# Editing a helical minibinder against a Uma2 family endonuclease

The surface covered by this 63-residue minibinder had two sides. One was a helix and adjoining loop, where hydrophobic side chains sat among a glutamate and several basic residues. The other centred on a strand tryptophan near a loop carrying glutamates. The target was a Uma2 family endonuclease from Bacteroidota, and the sequence used may be just one domain of it. All structures and outcomes here were predicted by computation, and none came from an assay.

Target sequence: MGDIAVKEAPRKVKQPKKISIETFLRKYRKGGPGVKYEYNKGIIEKTEAMKFKEQFIANNIVNHFEKTKAAGEGGKIVQELEVWTSSDQWRKPDLSYITVEQTRAAAKGEEPIPEFIIEVISKNDKINEVKNKVYEYFNAGVKVLWHIFPEIKTVDVYRSPEDIQICSGSKICSAEPAVKGLKIKAKDIFKLP

Starting binder: MDEEFMERQIARLVEDFRQGRISLVQAWFALYAVANEQGLTQEEKDEVLDRLVLRIEEVKAAQ

Predicted starting complex, target first:
């Protein structure tokens, strides 16, 4: 008897098991080599850390930032900041801008939200998770979000989940109004040293 | 680090959580701020935060 059964499992029937925030914090928060985890209302979302070959992108952005008034006032662009976007959502964006006031608030146990976040998008990222995270960031108080695509040398600049400017070449990527004076040509973000 | 002091802070935050006075996130940031004031290294901060979370998980399991 030739019994060829086509696998009939409906897509999306199985939902991932929900994991408590406590389990996430104990077992997943610290990540591992080349791997980081984020938490979204019971769902653990696996992401990649920024690759060594992509670090020059962060350096270009920081170099331009250091020339701004925001940097002169004590603002910083930091990597891998742990951000609670809500009581049950925890993120670790590649780059975040924080003000000196936010640095002081965090030292006192407050939980500020960076107003400018940068994510370097990998081909291994799950598109639905990436898109949902955009809404989550803006709902939490982010004002400007950049998605950087190293392989095609473009930057998507978000000022809201539905206000996106795609930048390449000589087009200006602006971090305003979150970071006054931070404007970088897309090609300069990808310029090799 | 001052182990007795930090354990007292953890125990206080866990009791506040048990009584419904604070959330896990509030306990987390409160302990993080105390750890900063005490000059703990990142490894020490991670350790005390892990202890806090474990204790809170035990409280939730017992309820």
């Amino acid at each position: 008897m030739g019994d060829i059964a086509v696998k009939e499992a409906p897509r999306k029937v199985k939902q991932p098991k929900k994991i408590s925030i406590e389990t996430f914090l104990r077992k997943y928060r610290k990540g591992g080599p080349g791997v980081k985890y984020e938490y979204n209302k019971g769902i653990i979302e696996k992401t990649e850390a920024m690759k060594f070959k992509e670090q020059f992108i962060a350096n270009n952005i920081v170099n331009h930032f250091e020339k701004t008034k925001a940097a002169g006032e004590g603002g910083k662009i930091v990597q891998e900041l742990e951000v609670w976007t809500s009581s049950d959502q925890w993120r670790k964006p590649d780059l975040s801008y924080i003000t000196v006031e936010q640095t002081r608030a965090a030292a006192k146990g407050e939980e500020p939200i960076p107003e400018f976040i940068i994510e370097v998008i990998s081909k291994n990222d799950k598109i639905n998770e990436v898109k949902n995270k955009v809404y989550e960031y803006f709902n939490a108080g982010v004002k400007v979000l950049w998605h950087i695509f190293p392989e095609i040398k473009t930057v998507d600049v978000y000022r809201s989940p539905e206000d996106i400017q795609i930048c390449s070449g000589s087009k200006i990527c602006s971090a305003e109004p979150a970071v006054k004076g931070l404007k970088i040509k897309a090609k300069d973000i990808f310029k090799l040293p | 680090m001052d182990e007795e002091f930090m354990e007292r802070q953890i125990a206080r935050l866990v009791e506040d959580f048990r009584q419904g006075r604070i959330s896990l996130v509030q306990a987390w940031f409160a302990l993080y701020a105390v750890a900063n004031e005490q000059g703990l290294t990142q490894e020490e901060k991670d350790e005390v935060l892990d202890r806090l979370v474990l204790r809170i998980e035990e409280v939730k399991a017992a309820q």

In the starting model, the binder's second helix spanned both sides. Its Leu24 lay against target Ile21 and Glu22, and its Trp28 against Leu25 and Arg29, while its Val25 and Phe29 met target Trp84. The third helix set Val53 and Leu54 against the target helix and made salt bridges through Asp46, Asp50, Glu57 and Lys60.

Each trial edited the best design so far, called the template, which at first was the starting binder.

## 1. Val53 to Ala and Glu57 to Leu

Val53 to Ala and Glu57 to Leu, when placed in the template, shifted predicted binding sharply for the worse. Val53 had nestled among target Glu22, Leu25 and Arg26, while Glu57 had hydrogen-bonded to Thr23 and paired with Arg26. The variant could not be placed reliably on the target. Alanine may have underfilled the valine's space, but the effects of the two edits could not be separated.

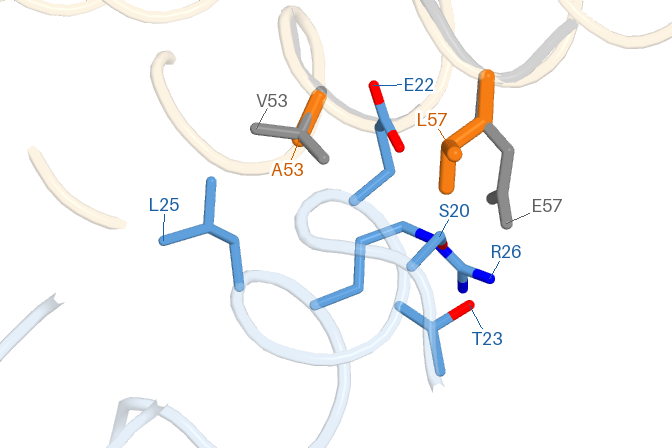
Val53 to Ala and Glu57 to Leu, overlaid on the template's pose near target Glu22, Thr23, Leu25 and Arg26, with old side chains gray, new ones orange and target residues blue. Here and below, any dashes link polar atoms that lie close in one sampled model; the text follows the consensus of the predictions, so the two can differ.

## 2. Leu54 to Tyr and Lys60 to Arg

The variant with Leu54 to Tyr and Lys60 to Arg was built from the template and was predicted to be the weaker binder. Leu54 had rested on target Arg26, and Lys60 had formed a salt bridge with Glu22. No dependable pose emerged. Arginine kept the positive charge, so the extra bulk of either replacement was a possible cause.

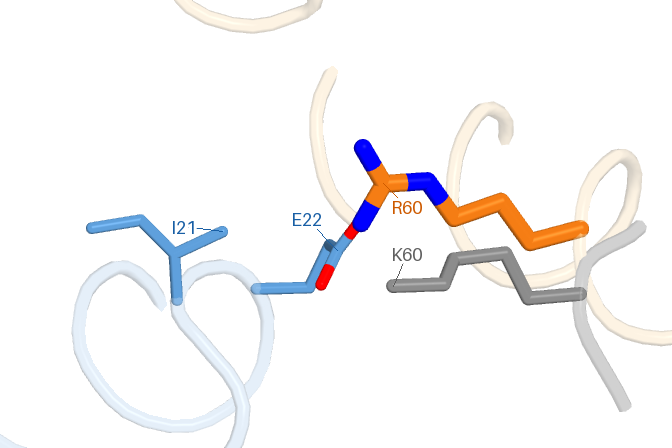
Lys60 to Arg beside target Ile21 and Glu22.

## 3. Trp28 to Asn

What Trp28 to Asn did to modelled binding was weaken it greatly. The tryptophan had covered target Leu25 and Arg29, and without it the binder's position became uncertain. A broad indole ring suits both a leucine and the long side chain of an arginine, and a small polar amide probably could not replace that surface.

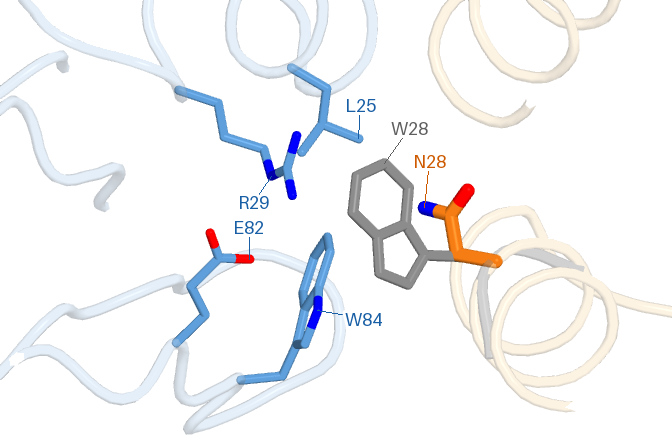
Trp28 to Asn, overlaid on the template's pose, with target Leu25, Arg29, Glu82 and Trp84.

## 4. Asp50 to Gln

The binder bearing Asp50 to Gln underperformed the template by a wide margin in the predictions. Asp50, on the third helix, had made a salt bridge with target Lys30. The variant gave no trustworthy complex to inspect, but glutamine is neutral, which suggested that negative charge mattered beside this basic stretch.

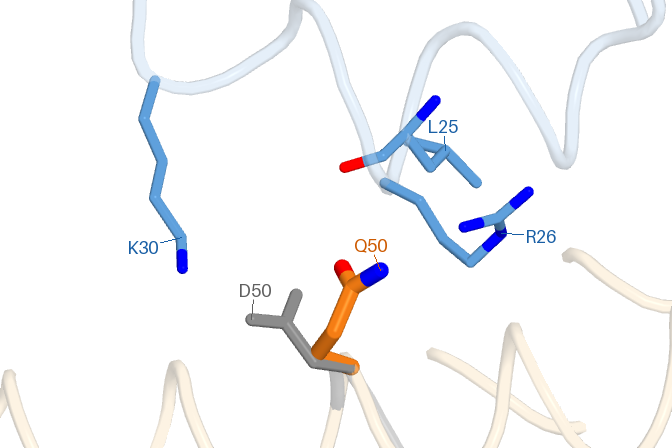
Asp50 to Gln, overlaid on the template's pose, with target Leu25, Arg26 and Lys30.

## 5. Phe29 to Asn and Glu57 to Asn

Placing Phe29 to Asn and Glu57 to Asn in the template shifted computed binding very unfavorably. Phe29 had lain against target Trp84, Gly109 and Glu111, and Glu57 had engaged Glu22, Thr23 and Arg26. With both sides of the interface changed, the model found no convincing arrangement. Loss of the aromatic ring was a plausible cause, though this trial did not isolate it.

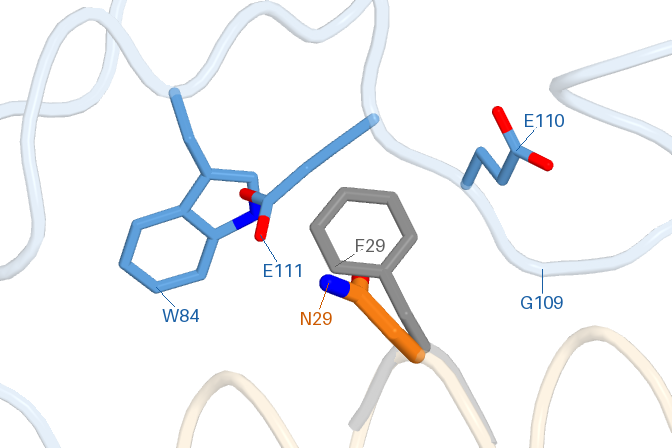
Phe29 to Asn, overlaid on the template's pose, with target Trp84 and Gly109 through Glu111.

## 6. Ala33 to Tyr

The Ala33 to Tyr variant came out as a weaker predicted binder than the template. Ala33, on the second helix, had only grazed target Ala107, Lys108 and Gly109, where a helix runs into a loop. Such light contact can look like spare room, but the ring may not have fitted. The variant's pose was too uncertain to tell.

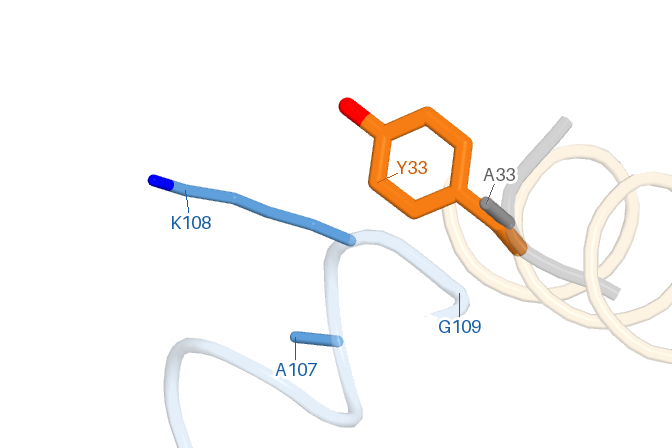
Ala33 to Tyr beside target Ala107, Lys108 and Gly109.

## 7. Ala33 to Asn and Asp50 to Glu

Together, Ala33 to Asn and Asp50 to Glu weakened predicted binding severely. The first edit put a larger, polar group where alanine had skimmed target Ala107 through Gly109. The second lengthened the acid that had paired with target Lys30. Crowding at binder position 33 was one possibility, but with paired edits and no reliable pose, the cause stayed open.

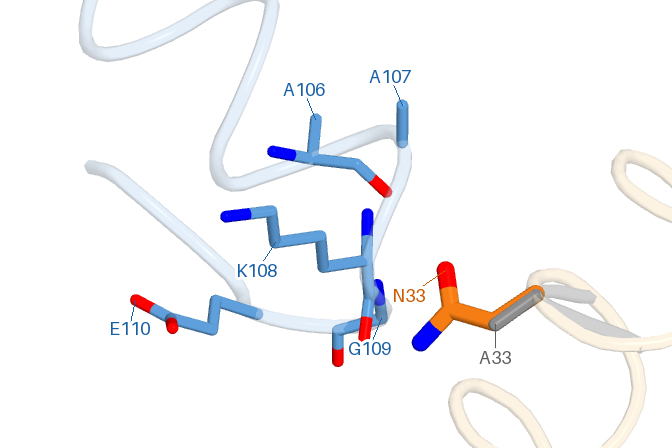
Ala33 to Asn, overlaid on the template's pose, with target Ala106 through Glu110.

## 8. Asp46 to Glu

The binder carrying Asp46 to Glu fell far short of the template in computed binding. Asp46 had formed a salt bridge with target Arg29 and leaned on Lys30, whereas the variant had no well-defined placement. Glutamate keeps the charge and adds one methylene, so this site probably depended on the reach and geometry of the acid.

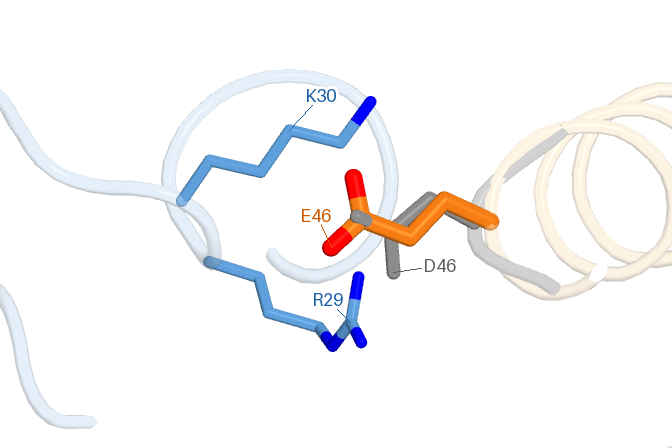
Asp46 to Glu beside target Arg29 and Lys30.

## 9. Val25 to Lys

Val25 to Lys, when placed in the template, shifted predicted binding sharply for the better. The valine had touched target Trp84 and Ser87. Lysine gave up Ser87, kept Trp84 and reached Glu111 to form a salt bridge. Its hydrocarbon stem and charged tip likely suited a spot with an aromatic ring next to an acid. Binder Phe29 lost its contact with target Gly109 along the way. This variant became the template.

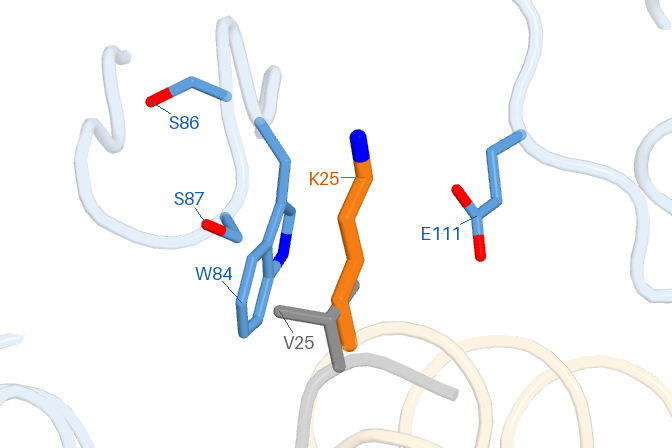
Val25 to Lys with target Trp84, Ser86, Ser87 and Glu111.

## 10. Ala33 to Val

The Ala33 to Val variant was built from the new template and was by far the weaker binder in the model. Alanine had brushed target Ala106 through Gly109, whereas valine pressed on Ala107 alone. Since every larger residue tried here had appeared in a poorer design, this edge of the interface seemed to need a very small side chain.

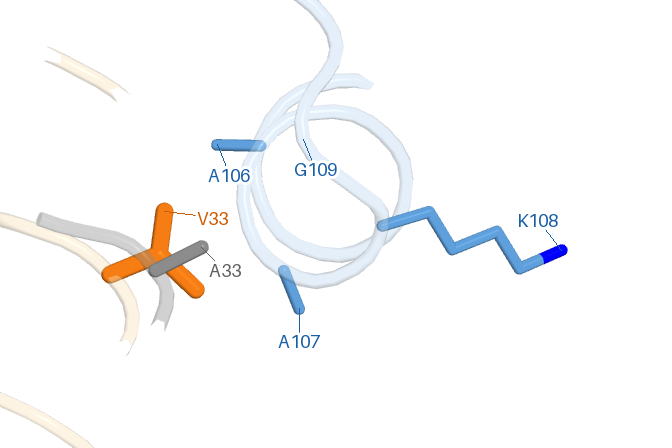
Ala33 to Val beside target Ala106 through Gly109.

## 11. Val53 to Ile

What Val53 to Ile did to predicted binding was weaken it. Isoleucine met the same target residues as valine, namely Glu22, Leu25 and Arg26, and binder Phe29 regained its contact with target Gly109. The contacts did not explain the loss. The added carbon may have disturbed an already snug fit.

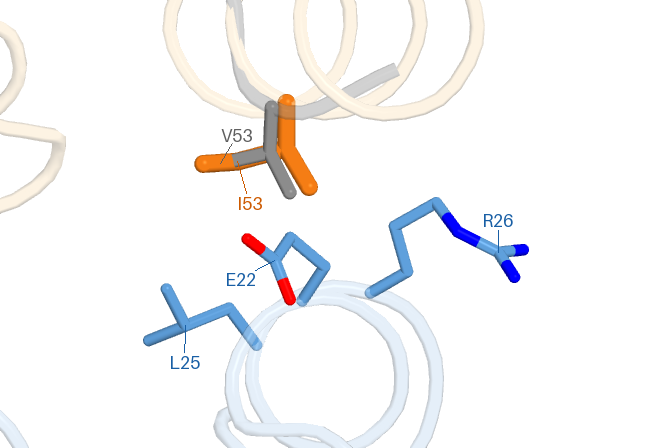
Val53 to Ile among target Glu22, Leu25 and Arg26.

## 12. Asp50 to Glu and Glu57 to Ala

The binder bearing Asp50 to Glu and Glu57 to Ala outperformed the template in predicted binding. Position 50 traded its salt bridge with target Lys30 for glancing contact with Arg26 and Lys30. Position 57 stayed against target Glu22 but lost the hydrogen bond to Thr23 and the salt bridge to Arg26.

Those losses did not account for an improvement. Removing an acid beside target Glu22 may have eased repulsion, and both new residues favor helices more than the ones they replaced. Neither edit was tested alone, and both were carried forward with Lys25 in the new template.

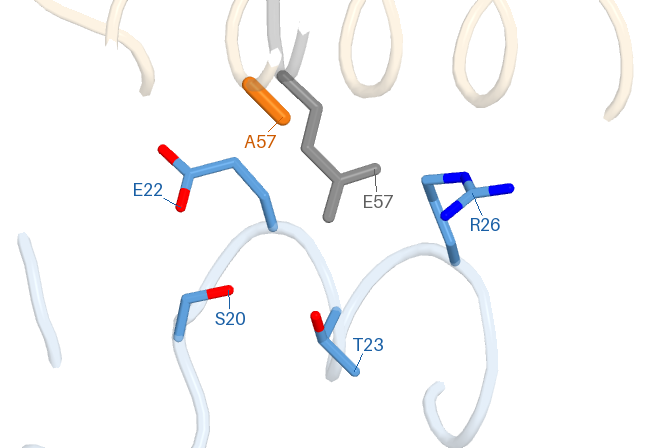
Glu57 to Ala with target Ser20, Glu22, Thr23 and Arg26.

## 13. Leu24 to Pro and Lys25 to Val

Introducing Leu24 to Pro and Lys25 to Val moved modelled binding far in the unfavorable direction. In this template Leu24 had contacted target Glu22 and Trp84, and Lys25 had engaged Trp84 and Glu111. The variant lacked a credible pose. Restoring valine removed the charge that paired with Glu111, and proline may also have distorted the second helix, so either edit could have contributed.

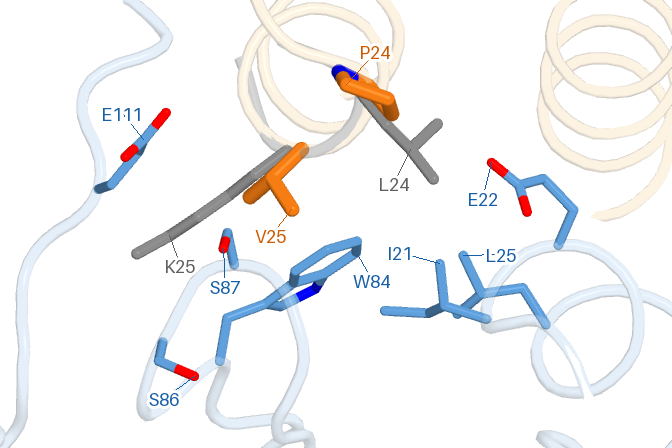
Leu24 to Pro and Lys25 to Val, overlaid on the template's pose near target Ile21, Glu22, Trp84 and Glu111.

## 14. Val53 to Thr

Made from the template, the Val53 to Thr variant was expected to be much the weaker binder. Of the valine's contacts with target Glu22, Leu25 and Arg26, threonine retained only Leu25. The two side chains have nearly the same shape, so the likely cost was putting a hydroxyl where a methyl had met nonpolar surface.

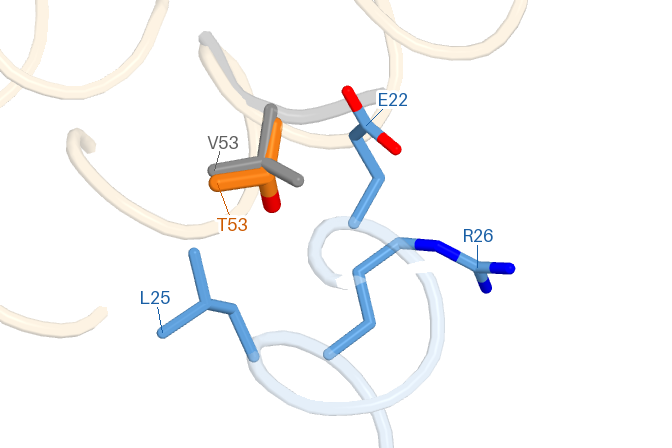
Val53 to Thr among target Glu22, Leu25 and Arg26.

## 15. Phe29 to Gln

The effect of Phe29 to Gln on computed binding was to weaken it drastically. The phenyl ring had rested against target Trp84 and Glu111, and the glutamine variant could not be positioned with confidence. As a single edit, this supported the suspicion from trial 5 that a polar amide was a poor substitute for the ring.

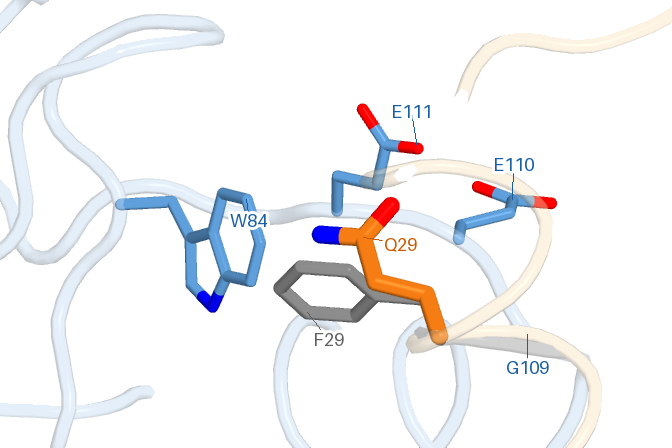
Phe29 to Gln, overlaid on the template's pose, with target Trp84 and Gly109 through Glu111.

## What this target wants from a binder

The best design came from trial 12. It carried Val25 to Lys, Asp50 to Glu and Glu57 to Ala, and was predicted to bind far better than the starting binder, with a confidently modelled interface.

Final binder: MDEEFMERQIARLVEDFRQGRISLKQAWFALYAVANEQGLTQEEKDEVLERLVLRIAEVKAAQ

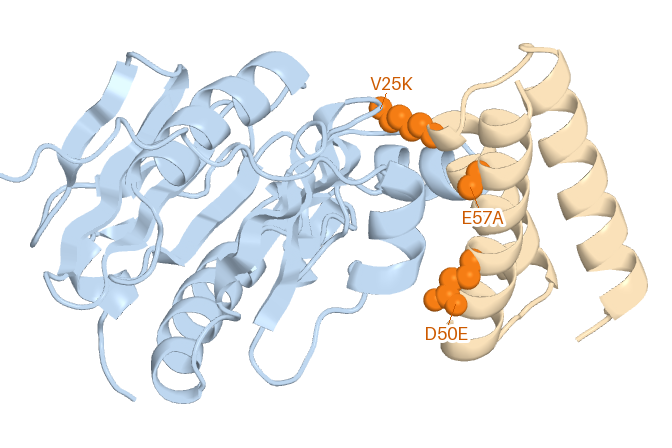
The whole final complex, with the target pale blue, the binder pale orange and the changed side chains Lys25, Glu50 and Ala57 as orange spheres.

On the binder's second helix, the predictions favored aromatic rings at positions 28 and 29, with Trp28 over target Leu25, Arg29 and Trp84, and Phe29 against Trp84 and Glu111. They also favored lysine at position 25, lying on target Trp84 while pairing with Glu111.

On the third helix, they favored a compact, nonpolar valine at position 53 and a short acid at position 46, which in the final model bridged to both target Arg29 and Lys30. Position 50 did best as an acid, though Glu50 and Ala57 were supported only as a pair. Binder Leu24, Leu54 and Lys60 also stayed at the interface, but none was tested alone.

The predictions argued against polar amides in place of the aromatic rings, extra bulk at position 33, a longer acid at 46, a neutral residue at 50, and changes in size or polarity at 53.